The surface this antibody Fv covered on its target, a GIY-YIG nuclease family protein from Alphaproteobacteria, was a patch of β-strands bordered by an alanine-rich loop and helices.

Target sequence: MPREARKAAVNAYKDRAVEAGIYAIRCAATGETWVGGAPDLPAIRNRLWFTLRLGTNTHRTLQDAWNRHGADAFAFEIVERLDEEASGYVRDRAMREHLTRWADRLGAVRI

Starting Fv: VH: QVQLVQSGAEVKKPGSSVKVSCKASGGTFNNYDIHWVRQAPGQGLEWIGRIFPPQDIPNYNQKFKGRATITADKSTSTAYMELSSLRSEDTAVYYCAREDLIGKIAFAYWGQGTLVTVSS VL: QIQLTQSPSSLSASVGDRVTITCSASSSGIRFYWYQQKPGKAPKAWIYYADMLESGVPSRFSGSGSGTDYTLTISSLQPEDFATYYCQQQKGTLSTFGGGTKVEIK

Here is the predicted structure of the unmutated complex.
């Protein structure tokens, strides 16, 4: 019974809609902000937090701030969702253009 | 329905200190910056400083370093700003303001203001 | 600290006029905002991220700008728009305001 409920939950997760878009991370202790794009917004927070906890995140300024101030100083927000019907090249181009705009708006480092 | 309610008006003598409170309700106190801004009569807005309550670490406009102390009490959802060595030019309305997550709207919510009058 | 130079400090205009207010920052890489303030009241958030209108702000208002130079425009001034407007920036944990622009009835 617990095994069957867990299998059903995994299957429901795999069937969910995938959302591409732009996210922001802020360190409240320093005011530093990072902005990035991801093809799967629901999953990106978990991946970032996992690598940051391990000390293996490739974005040096983000990893340094995390090491100095700890997880409790950090917030994550989705700032824009991109059109899910757009295909590969069109979506990738839109993401790069929107990422540049959000970096300017937020005074953020691109990651 | 976030509300910021500030303490009442105060009259102070030069050289003394004032401590203004700002109680947040109708939302969360944690995870949002609280800022302090003042406005002298007929003058513009002047940023004093901020605090992020979970870490209890304030940052100040350099003009006020050494005179301003900003603190937060999470148990009462209240932020405080204390200004010492008061002068007549410190006469102003003092506002608290709350930032949204990620600073989307820097000063999204404002308190009603606290008039501090410094006179002999 | 980043200085914001807001211009003009005041202006007189008639209902229906186009009004333009400018704000120049001493450095780039900032988050940029506009506020409206009426006498006796706390300021209200008006435009965020330089060009995005806060909820309830009429579409006659617009913001623009990049780098160090920012503009607030009212396309056709209405009686309720007579107020003082402030620009504000944030970078890191620090912030500053511009000196304000008082918009008065002619």
């Amino acid at each position: 019974m617990p095994r069957e409920a867990r299998k059903a939950a995994v299957n429901a997760y795999k069937d969910r809609a995938v959302e591409a878009g732009i996210y922001a991370i802020r360190c409240a202790a320093t005011g530093e902000t990072w902005v990035g794009g991801a093809p799967d917004l629901p999953a990106i927070r978990n991946r970032l937090w996992f690598t940051l906890r391990l000390g293996t995140n490739t974005h040096r300024t983000l990893q340094d701030a995390w090491n100095r101030h700890g997880a409790d100083a950090f917030a994550f927000e989705i700032v824009e969702r991109l059109d899910e019907e757009a295909s590969g090249y069109v979506r990738d181009r839109a993401m790069r253009e929107h990422l540049t705009r959000w970096a300017d708006r937020l005074g953020a480092v691109r990651i | 329905q976030v509300q910021l309610v500030q303490s009442g008006a105060e009259v102070k003598k030069p050289g003394s200190s004032v401590k203004v409170s700002c109680k947040a309700s109708g939302g969360t106190f944690n995870n949002y910056d609280i800022h302090w801004v003042r406005q002298a009569p007929g003058q513009g807005l002047e940023w004093i400083g901020r605090i992020f309550p979970p870490q209890d670490i304030p940052n100040y406009n350099q003009k006020f370093k050494g005179r301003a102390t900003i603190t937060a009490d999470k148990s009462t959802s209240t932020a405080y700003m204390e200004l010492s060595s008061l002068r007549s030019e410190d006469t102003a309305v003092y506002y608290c303001a709350r930032e949204d997550l990620i600073g989307k709207i820097a000063f999204a919510y404002w308190g009603q203001g606290t008039l501090v009058t410094v006179s002999s | 600290q980043i200085q914001l130079t807001q211009s003009p400090s005041s202006l007189s205009a008639s209902v229906g006029d186009r009004v333009t207010i400018t704000c120049s920052a001493s450095s780039s890489g900032i988050r940029f905002y506009w506020y409206q303030q009426k006498p006796g009241k706390a300021p209200k958030a008006w435009i965020y991220y330089a060009d995005m209108l806060e909820s309830g702000v009429p579409s006659r208002f617009s913001g623009s700008g990049s780098g160090t130079d920012y503009t607030l425009t009212i396309s056709s001034l209405q009686p309720e728009d007579f107020a003082t407007y402030y620009c504000q920036q944030q970078k890191g944990t620090l912030s500053t305001f511009g000196g304000g622009t008082k918009v008065e009835i002619k």

All structures and binding effects described here came from computational prediction, not from measurement. Binder residues carry HC (heavy chain) or LC (light chain), and unprefixed residues are the target's. Numbering runs sequentially along each chain, without an antibody scheme.

At the start, HC Asp33 and HC Glu99 formed salt bridges with Arg26, on a target strand. CDR-H2 lay against the loop residues Ala28 and Ala29, CDR-H3 reached the strand bearing Ala75 and Glu77, and CDR-L2 met the helix bearing Trp102, Arg105 and Leu106. Each candidate was built on the best design so far, called the template, and compared with it.

HC Phe52→His likely favored complex formation, and this candidate became the template. In CDR-H2, the phenylalanine had rested against Ala28 and Ala73, whereas the smaller, more polar histidine kept only Ala28. The contacts did not explain the improvement.

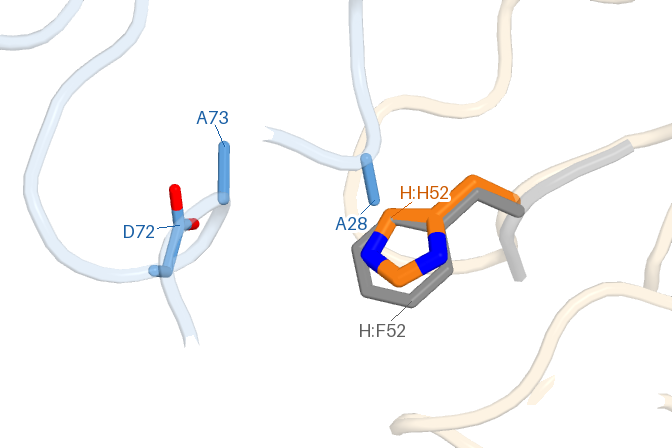
HC Phe52→His, with the old side chain in gray, the new one in orange, and the target's Ala28, Asp72 and Ala73 in blue. Only one of the repeated predictions is pictured each time, with dashes for its possible hydrogen bonds; the text counts only contacts that most of the models share.

The model said LC Arg31→His + LC Thr93→Leu greatly weakened the interface, so the template stayed. The CDR-L1 arginine, although close to the like-charged Arg26, had hydrogen-bonded to Thr33 and the Leu106 backbone, and the CDR-L3 threonine had sat against Thr30. Histidine may have lacked the reach for those bonds, but the candidate could not be placed reliably on the target, leaving its contacts unknown.

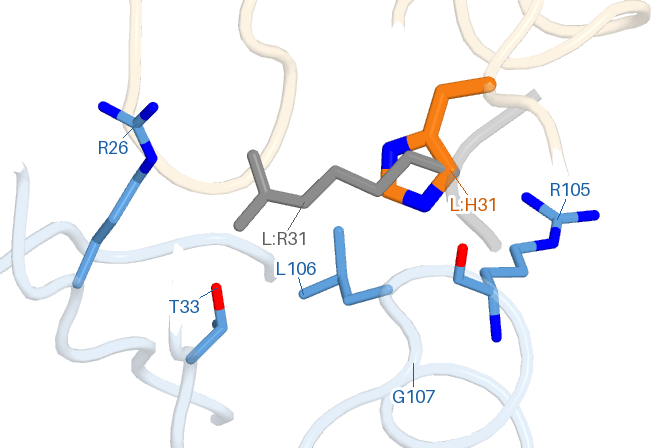
LC Arg31→His, shown with Arg26, Thr33 and Leu106.

As for HC Asp33→Ile + HC Leu101→Ser + HC Gly103→Val, the binder ended up with far better predicted binding, and all three were carried forward. In CDR-H3, serine hydrogen-bonded to Glu77, which leucine had only grazed. Where glycine had brushed Arg26, valine made a backbone hydrogen bond to Glu77 and nestled against Glu77, Val79 and Trp102. Neighboring HC Ile102 also gained a backbone bond to Glu77. This closer fit along the strand plausibly outweighed losing the CDR-H1 aspartate's salt bridge to Arg26, which the isoleucine hardly touched.

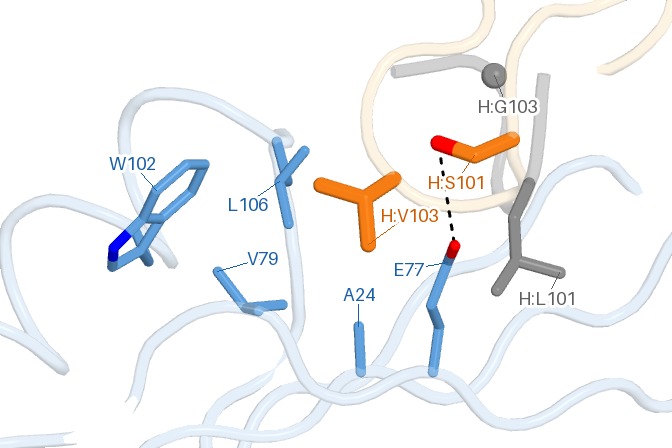
HC Gly103→Val and HC Leu101→Ser with Glu77, Val79 and Trp102, the old binder overlaid on the new pose.

HC Asn30→Ser + HC Ile105→Asp yielded a binder expected to grip the target more firmly, and it took over as template. HC position 30, in CDR-H1, made no lasting contact in either form. In CDR-H3, aspartate preserved the isoleucine's packing against Arg26 and added a salt bridge. Pairing that positive charge seemed the likelier source of the gain, though the replacements were not tested separately.

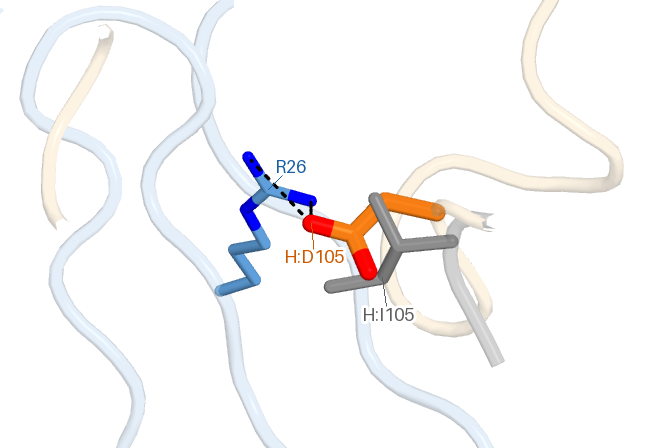
HC Ile105→Asp beside Arg26.

The HC His52→Ile + HC Ser101→Tyr form was predicted to perform worse than the template and was dropped. Isoleucine kept the Ala28 contact and added Ala29. Tyrosine gave up serine's bond to Glu77, reaching instead to Ala28 and the Asp72 backbone, while HC Ile102 lost its backbone bonds to Arg26 and Glu77. The bulky ring may have shifted CDR-H3 out of position.

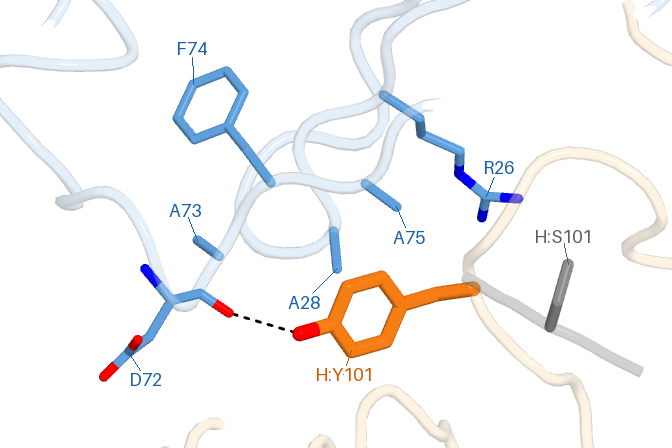
HC Ser101→Tyr with Ala28, Asp72 and Ala75, the old binder overlaid on the new pose.

HC Arg50→Met + HC Asp105→Glu likely disfavored complex formation strongly, and neither was kept. Glutamate retained both the packing and the salt bridge with Arg26. Methionine, in CDR-H2, removed a positive charge near Arg26, but it could not supply the arginine's hydrogen bond to the Ala28 backbone. That lost bond was the more obvious suspect, although the longer acid might also have fitted less well.

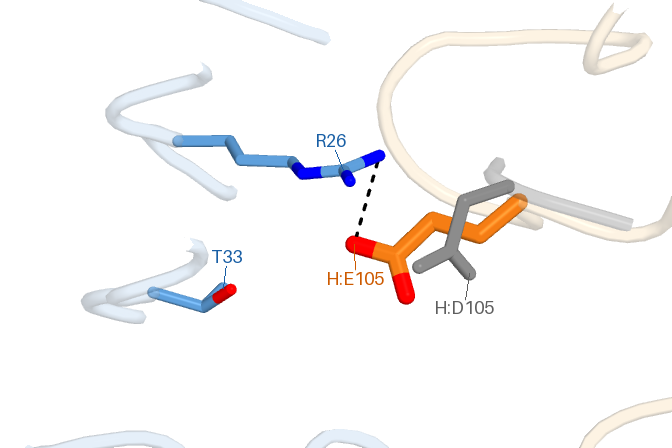
HC Asp105→Glu, shown with Arg26 and Thr33.

According to the model, HC Val103→Gly weakened the interface, so valine stayed. Glycine still made the backbone bond to Glu77, but the packing against Ala24 and Glu77 disappeared, as did the backbone bond from HC Ile102 to Arg26. This single reversal isolated a contribution from valine, whose branched side chain probably both filled space and stiffened the loop.

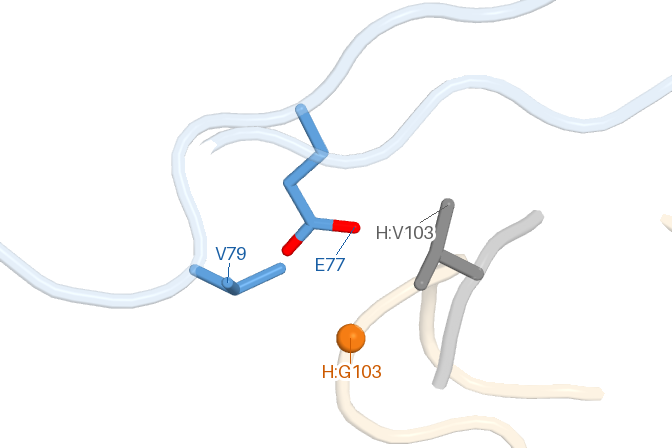
HC Val103→Gly with Glu77 and Val79, the old binder overlaid on the new pose.

With HC Gln55→Pro + HC Lys104→Tyr, the binder ended up binding far worse in the prediction and was set aside. In CDR-H3, tyrosine gained packing against Val79 and Trp102 and a bond to the Val79 backbone, where lysine had merely skimmed Glu77. Proline, however, abandoned glutamine's contacts with Ala29 and Ala73 and may have distorted CDR-H2. Either replacement could have carried the cost.

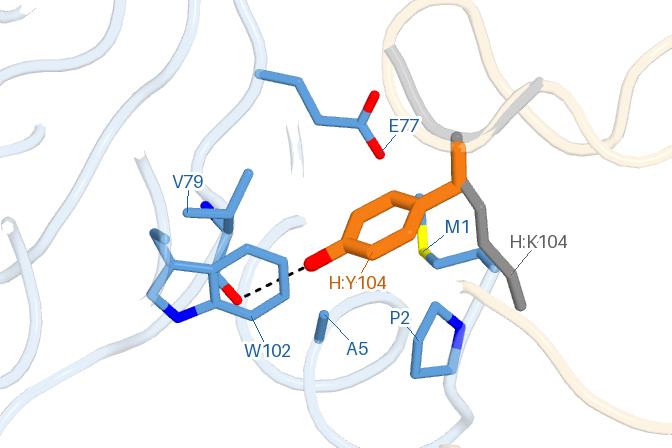
HC Lys104→Tyr with Glu77, Val79 and Trp102, the old binder overlaid on the new pose.

HC His52→Val gave a binder computed to grip about as firmly as the template, which was retained. Valine leaned on Ala28 just as histidine had, though HC Gln55 lost touch with Ala29. A ring was apparently not required here.

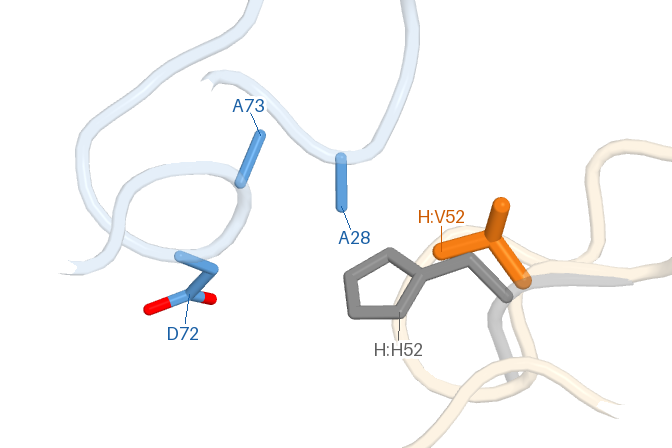
HC His52→Val, shown with Ala28, Asp72 and Ala73.

The HC Glu99→Gly + HC Ser101→Gly form performed on a par with the template in the model and was not adopted. The glutamate had by now been only marginally in contact with Arg26, so probably had little to lose. Serine's bond to Glu77 vanished, but the HC Lys104 backbone picked up that residue, and LC Arg31 bonded to Thr33 and the Leu106 backbone. Those gains may have compensated.

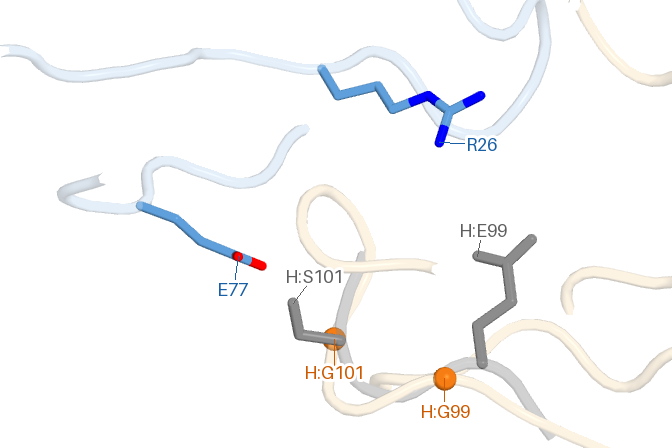
HC Ser101→Gly and HC Glu99→Gly, shown with Arg26 and Glu77.

HC Arg50→Phe + HC Val103→His likely disfavored complex formation by a wide margin, leaving the template in place. No trustworthy bound structure emerged, so any explanation was tentative. Phenylalanine's side chain could not donate arginine's hydrogen bond to the Ala28 backbone, and histidine may have been too large for valine's place against Ala24 and Glu77.

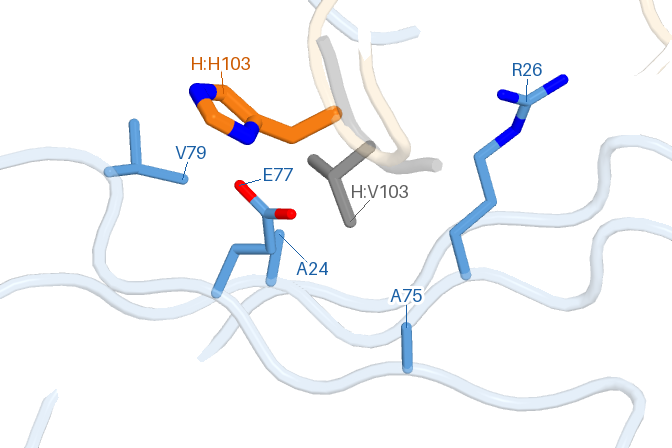
HC Val103→His, shown with Ala24, Glu77 and Val79.

The model said HC His52→Phe + HC Gln55→Leu strengthened the interface, and the pair entered the template. The partners were unchanged: Ala28 for HC position 52, and Ala29 and Ala73 for HC position 55. Leucine plausibly suited those alanine methyl groups better than a polar amide did. Phenylalanine had earlier ranked below histidine, which also pointed toward leucine, though the two may have worked together.

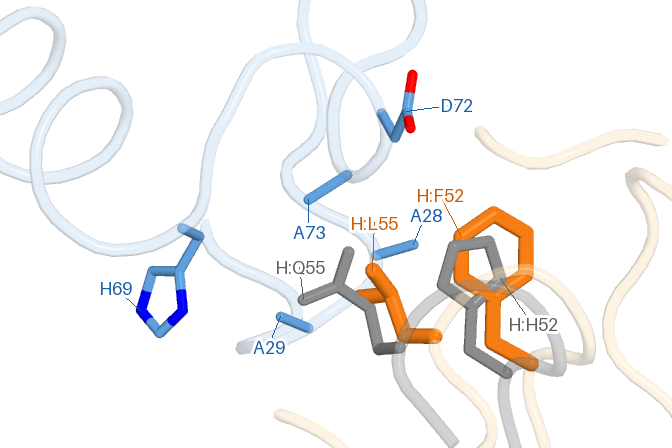
HC Gln55→Leu and HC His52→Phe, shown with Ala28, Ala29 and Ala73.

As for HC Leu55→Gln + HC Val103→Ala, predicted binding ended up far worse, and both were discarded. Glutamine traded the packing against Ala29 and Ala73 for a bond to the His69 backbone. Alanine still touched Glu77 but lost valine's Ala24 contact and its backbone bonds to Arg26 and Glu77, while HC Ser101 and HC Ile102 also lost contacts. Removing nonpolar bulk from both loops seemed to loosen their fit.

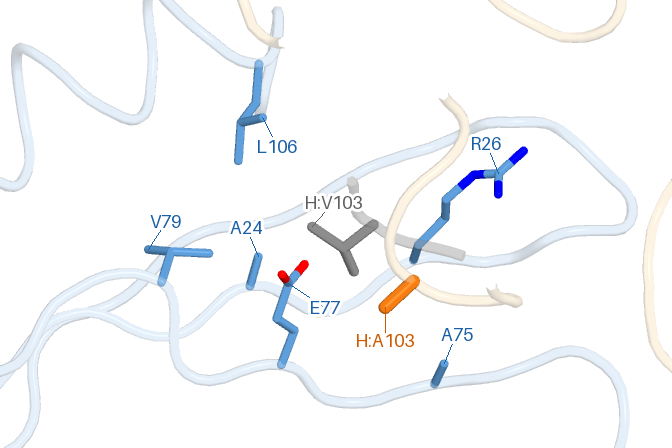
HC Val103→Ala, shown with Ala24, Arg26 and Glu77.

HC Ser101→Asn + LC Ile30→Asn yielded a binder expected to grip less firmly, so the template held. The CDR-L1 position only skirted Asp104 and Arg105 in either form. In CDR-H3, asparagine lay against Glu77 without serine's hydrogen bond, and HC Ile102 and HC Val103 both lost backbone bonds. Taken with the tyrosine and glycine candidates, this suggested that small size mattered more at HC position 101 than hydrogen bonding.

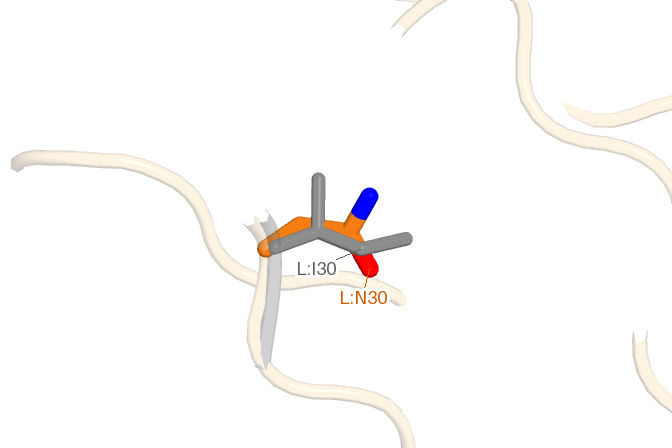
LC Ile30→Asn, with no target residue near enough to be drawn.

Against the target, the HC Arg50→Gly + HC Asp105→Asn + LC Thr93→Arg form was predicted to perform far worse than the template and was rejected. Glycine lost the bond to the Ala28 backbone, and neutral asparagine touched Arg26 without a salt bridge. CDR-H3 also shed some backbone bonds. The CDR-L3 arginine kept Thr30 and added Ala29, but the lost polar anchors probably counted for more.

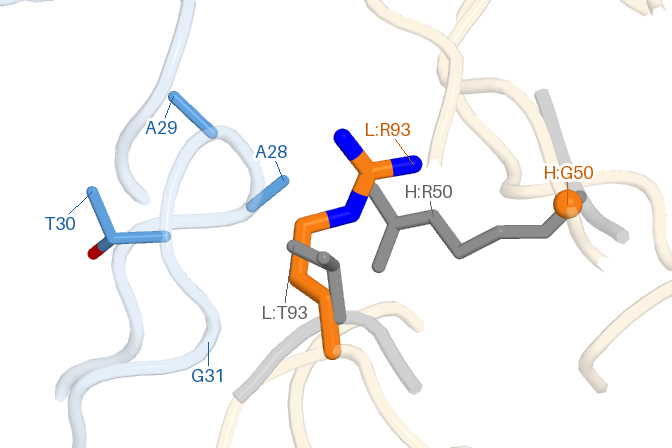
LC Thr93→Arg and HC Arg50→Gly, shown with Ala28, Ala29 and Thr30.

HC Leu55→Tyr + LC Tyr49→Thr likely disfavored complex formation and was not carried forward. The new HC tyrosine kept Ala29 and Ala73 and added packing and a hydrogen bond with His69. In CDR-L2, threonine reached only Arg105, whereas the aromatic ring had also covered Trp102 and Leu106. Uncovering that hydrophobic part of the helix was a plausible cause.

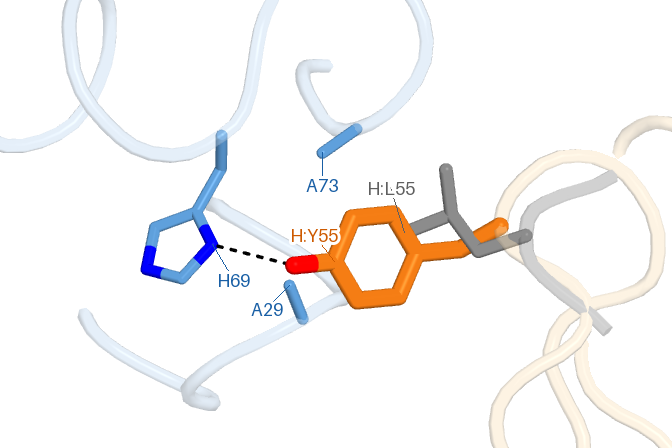
HC Leu55→Tyr, shown with Ala29, His69 and Ala73.

In the model, LC Gly92→His left the interface about as strong as before, and the template stood. Both residues made only glancing contact with Thr30 and Gly31, suggesting that this CDR-L3 position had room for a side chain but gained little from histidine.

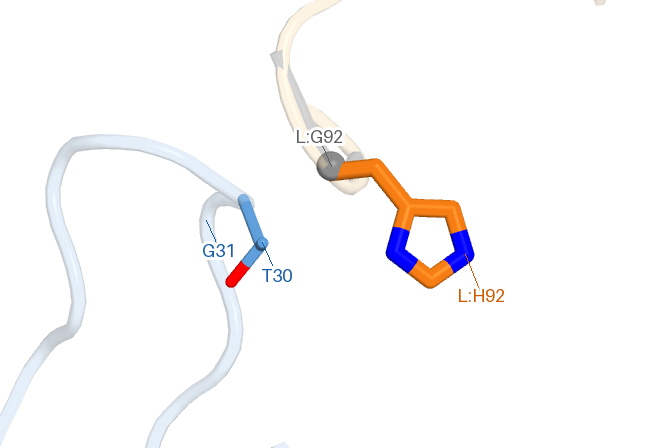
LC Gly92→His, shown with Thr30 and Gly31.

The best design overall carried HC Asn30→Ser + HC Asp33→Ile + HC Gln55→Leu + HC Leu101→Ser + HC Gly103→Val + HC Ile105→Asp, with HC Phe52 restored and the light chain unchanged. It was predicted to bind far better than the start, with a confidently modelled interface.

Its sequence: VH: QVQLVQSGAEVKKPGSSVKVSCKASGGTFSNYIIHWVRQAPGQGLEWIGRIFPPLDIPNYNQKFKGRATITADKSTSTAYMELSSLRSEDTAVYYCAREDSIVKDAFAYWGQGTLVTVSS VL: QIQLTQSPSSLSASVGDRVTITCSASSSGIRFYWYQQKPGKAPKAWIYYADMLESGVPSRFSGSGSGTDYTLTISSLQPEDFATYYCQQQKGTLSTFGGGTKVEIK

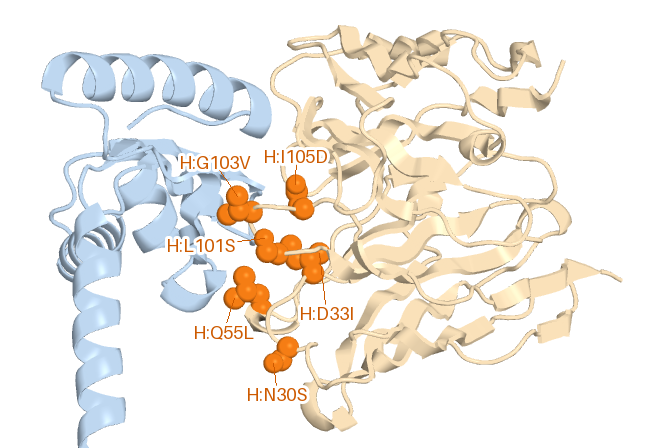
The whole final complex, with the target in pale blue, the binder in pale orange, and side chains that differ from the start as orange spheres.

For this target, the predictions favored a CDR-H3 lying close to the strands, with the backbones of HC Ile102 and HC Val103 bonded to Arg26 and Glu77. That went with a compact, branched hydrophobic residue at HC 103, a small one at HC 101, and aspartate at HC 105 to pair with Arg26. In CDR-H2, they favored HC Arg50 bonded to the Ala28 backbone and a nonpolar HC Leu55 over Ala29 and Ala73. On the helix, the preferred design kept aromatic LC Tyr49 across Trp102, Arg105 and Leu106, with LC Asp51, never varied, pairing with Arg101 and Arg105. HC 52, HC 99 and LC 92 looked more forgiving.

The predictions argued against shrinking HC Val103, enlarging HC Ser101, putting proline at HC 55, neutralizing HC Asp105, or giving up HC Arg50, LC Arg31 or LC Tyr49. Only the first of those warnings rested on a single replacement; the others were inferred from candidates that combined several.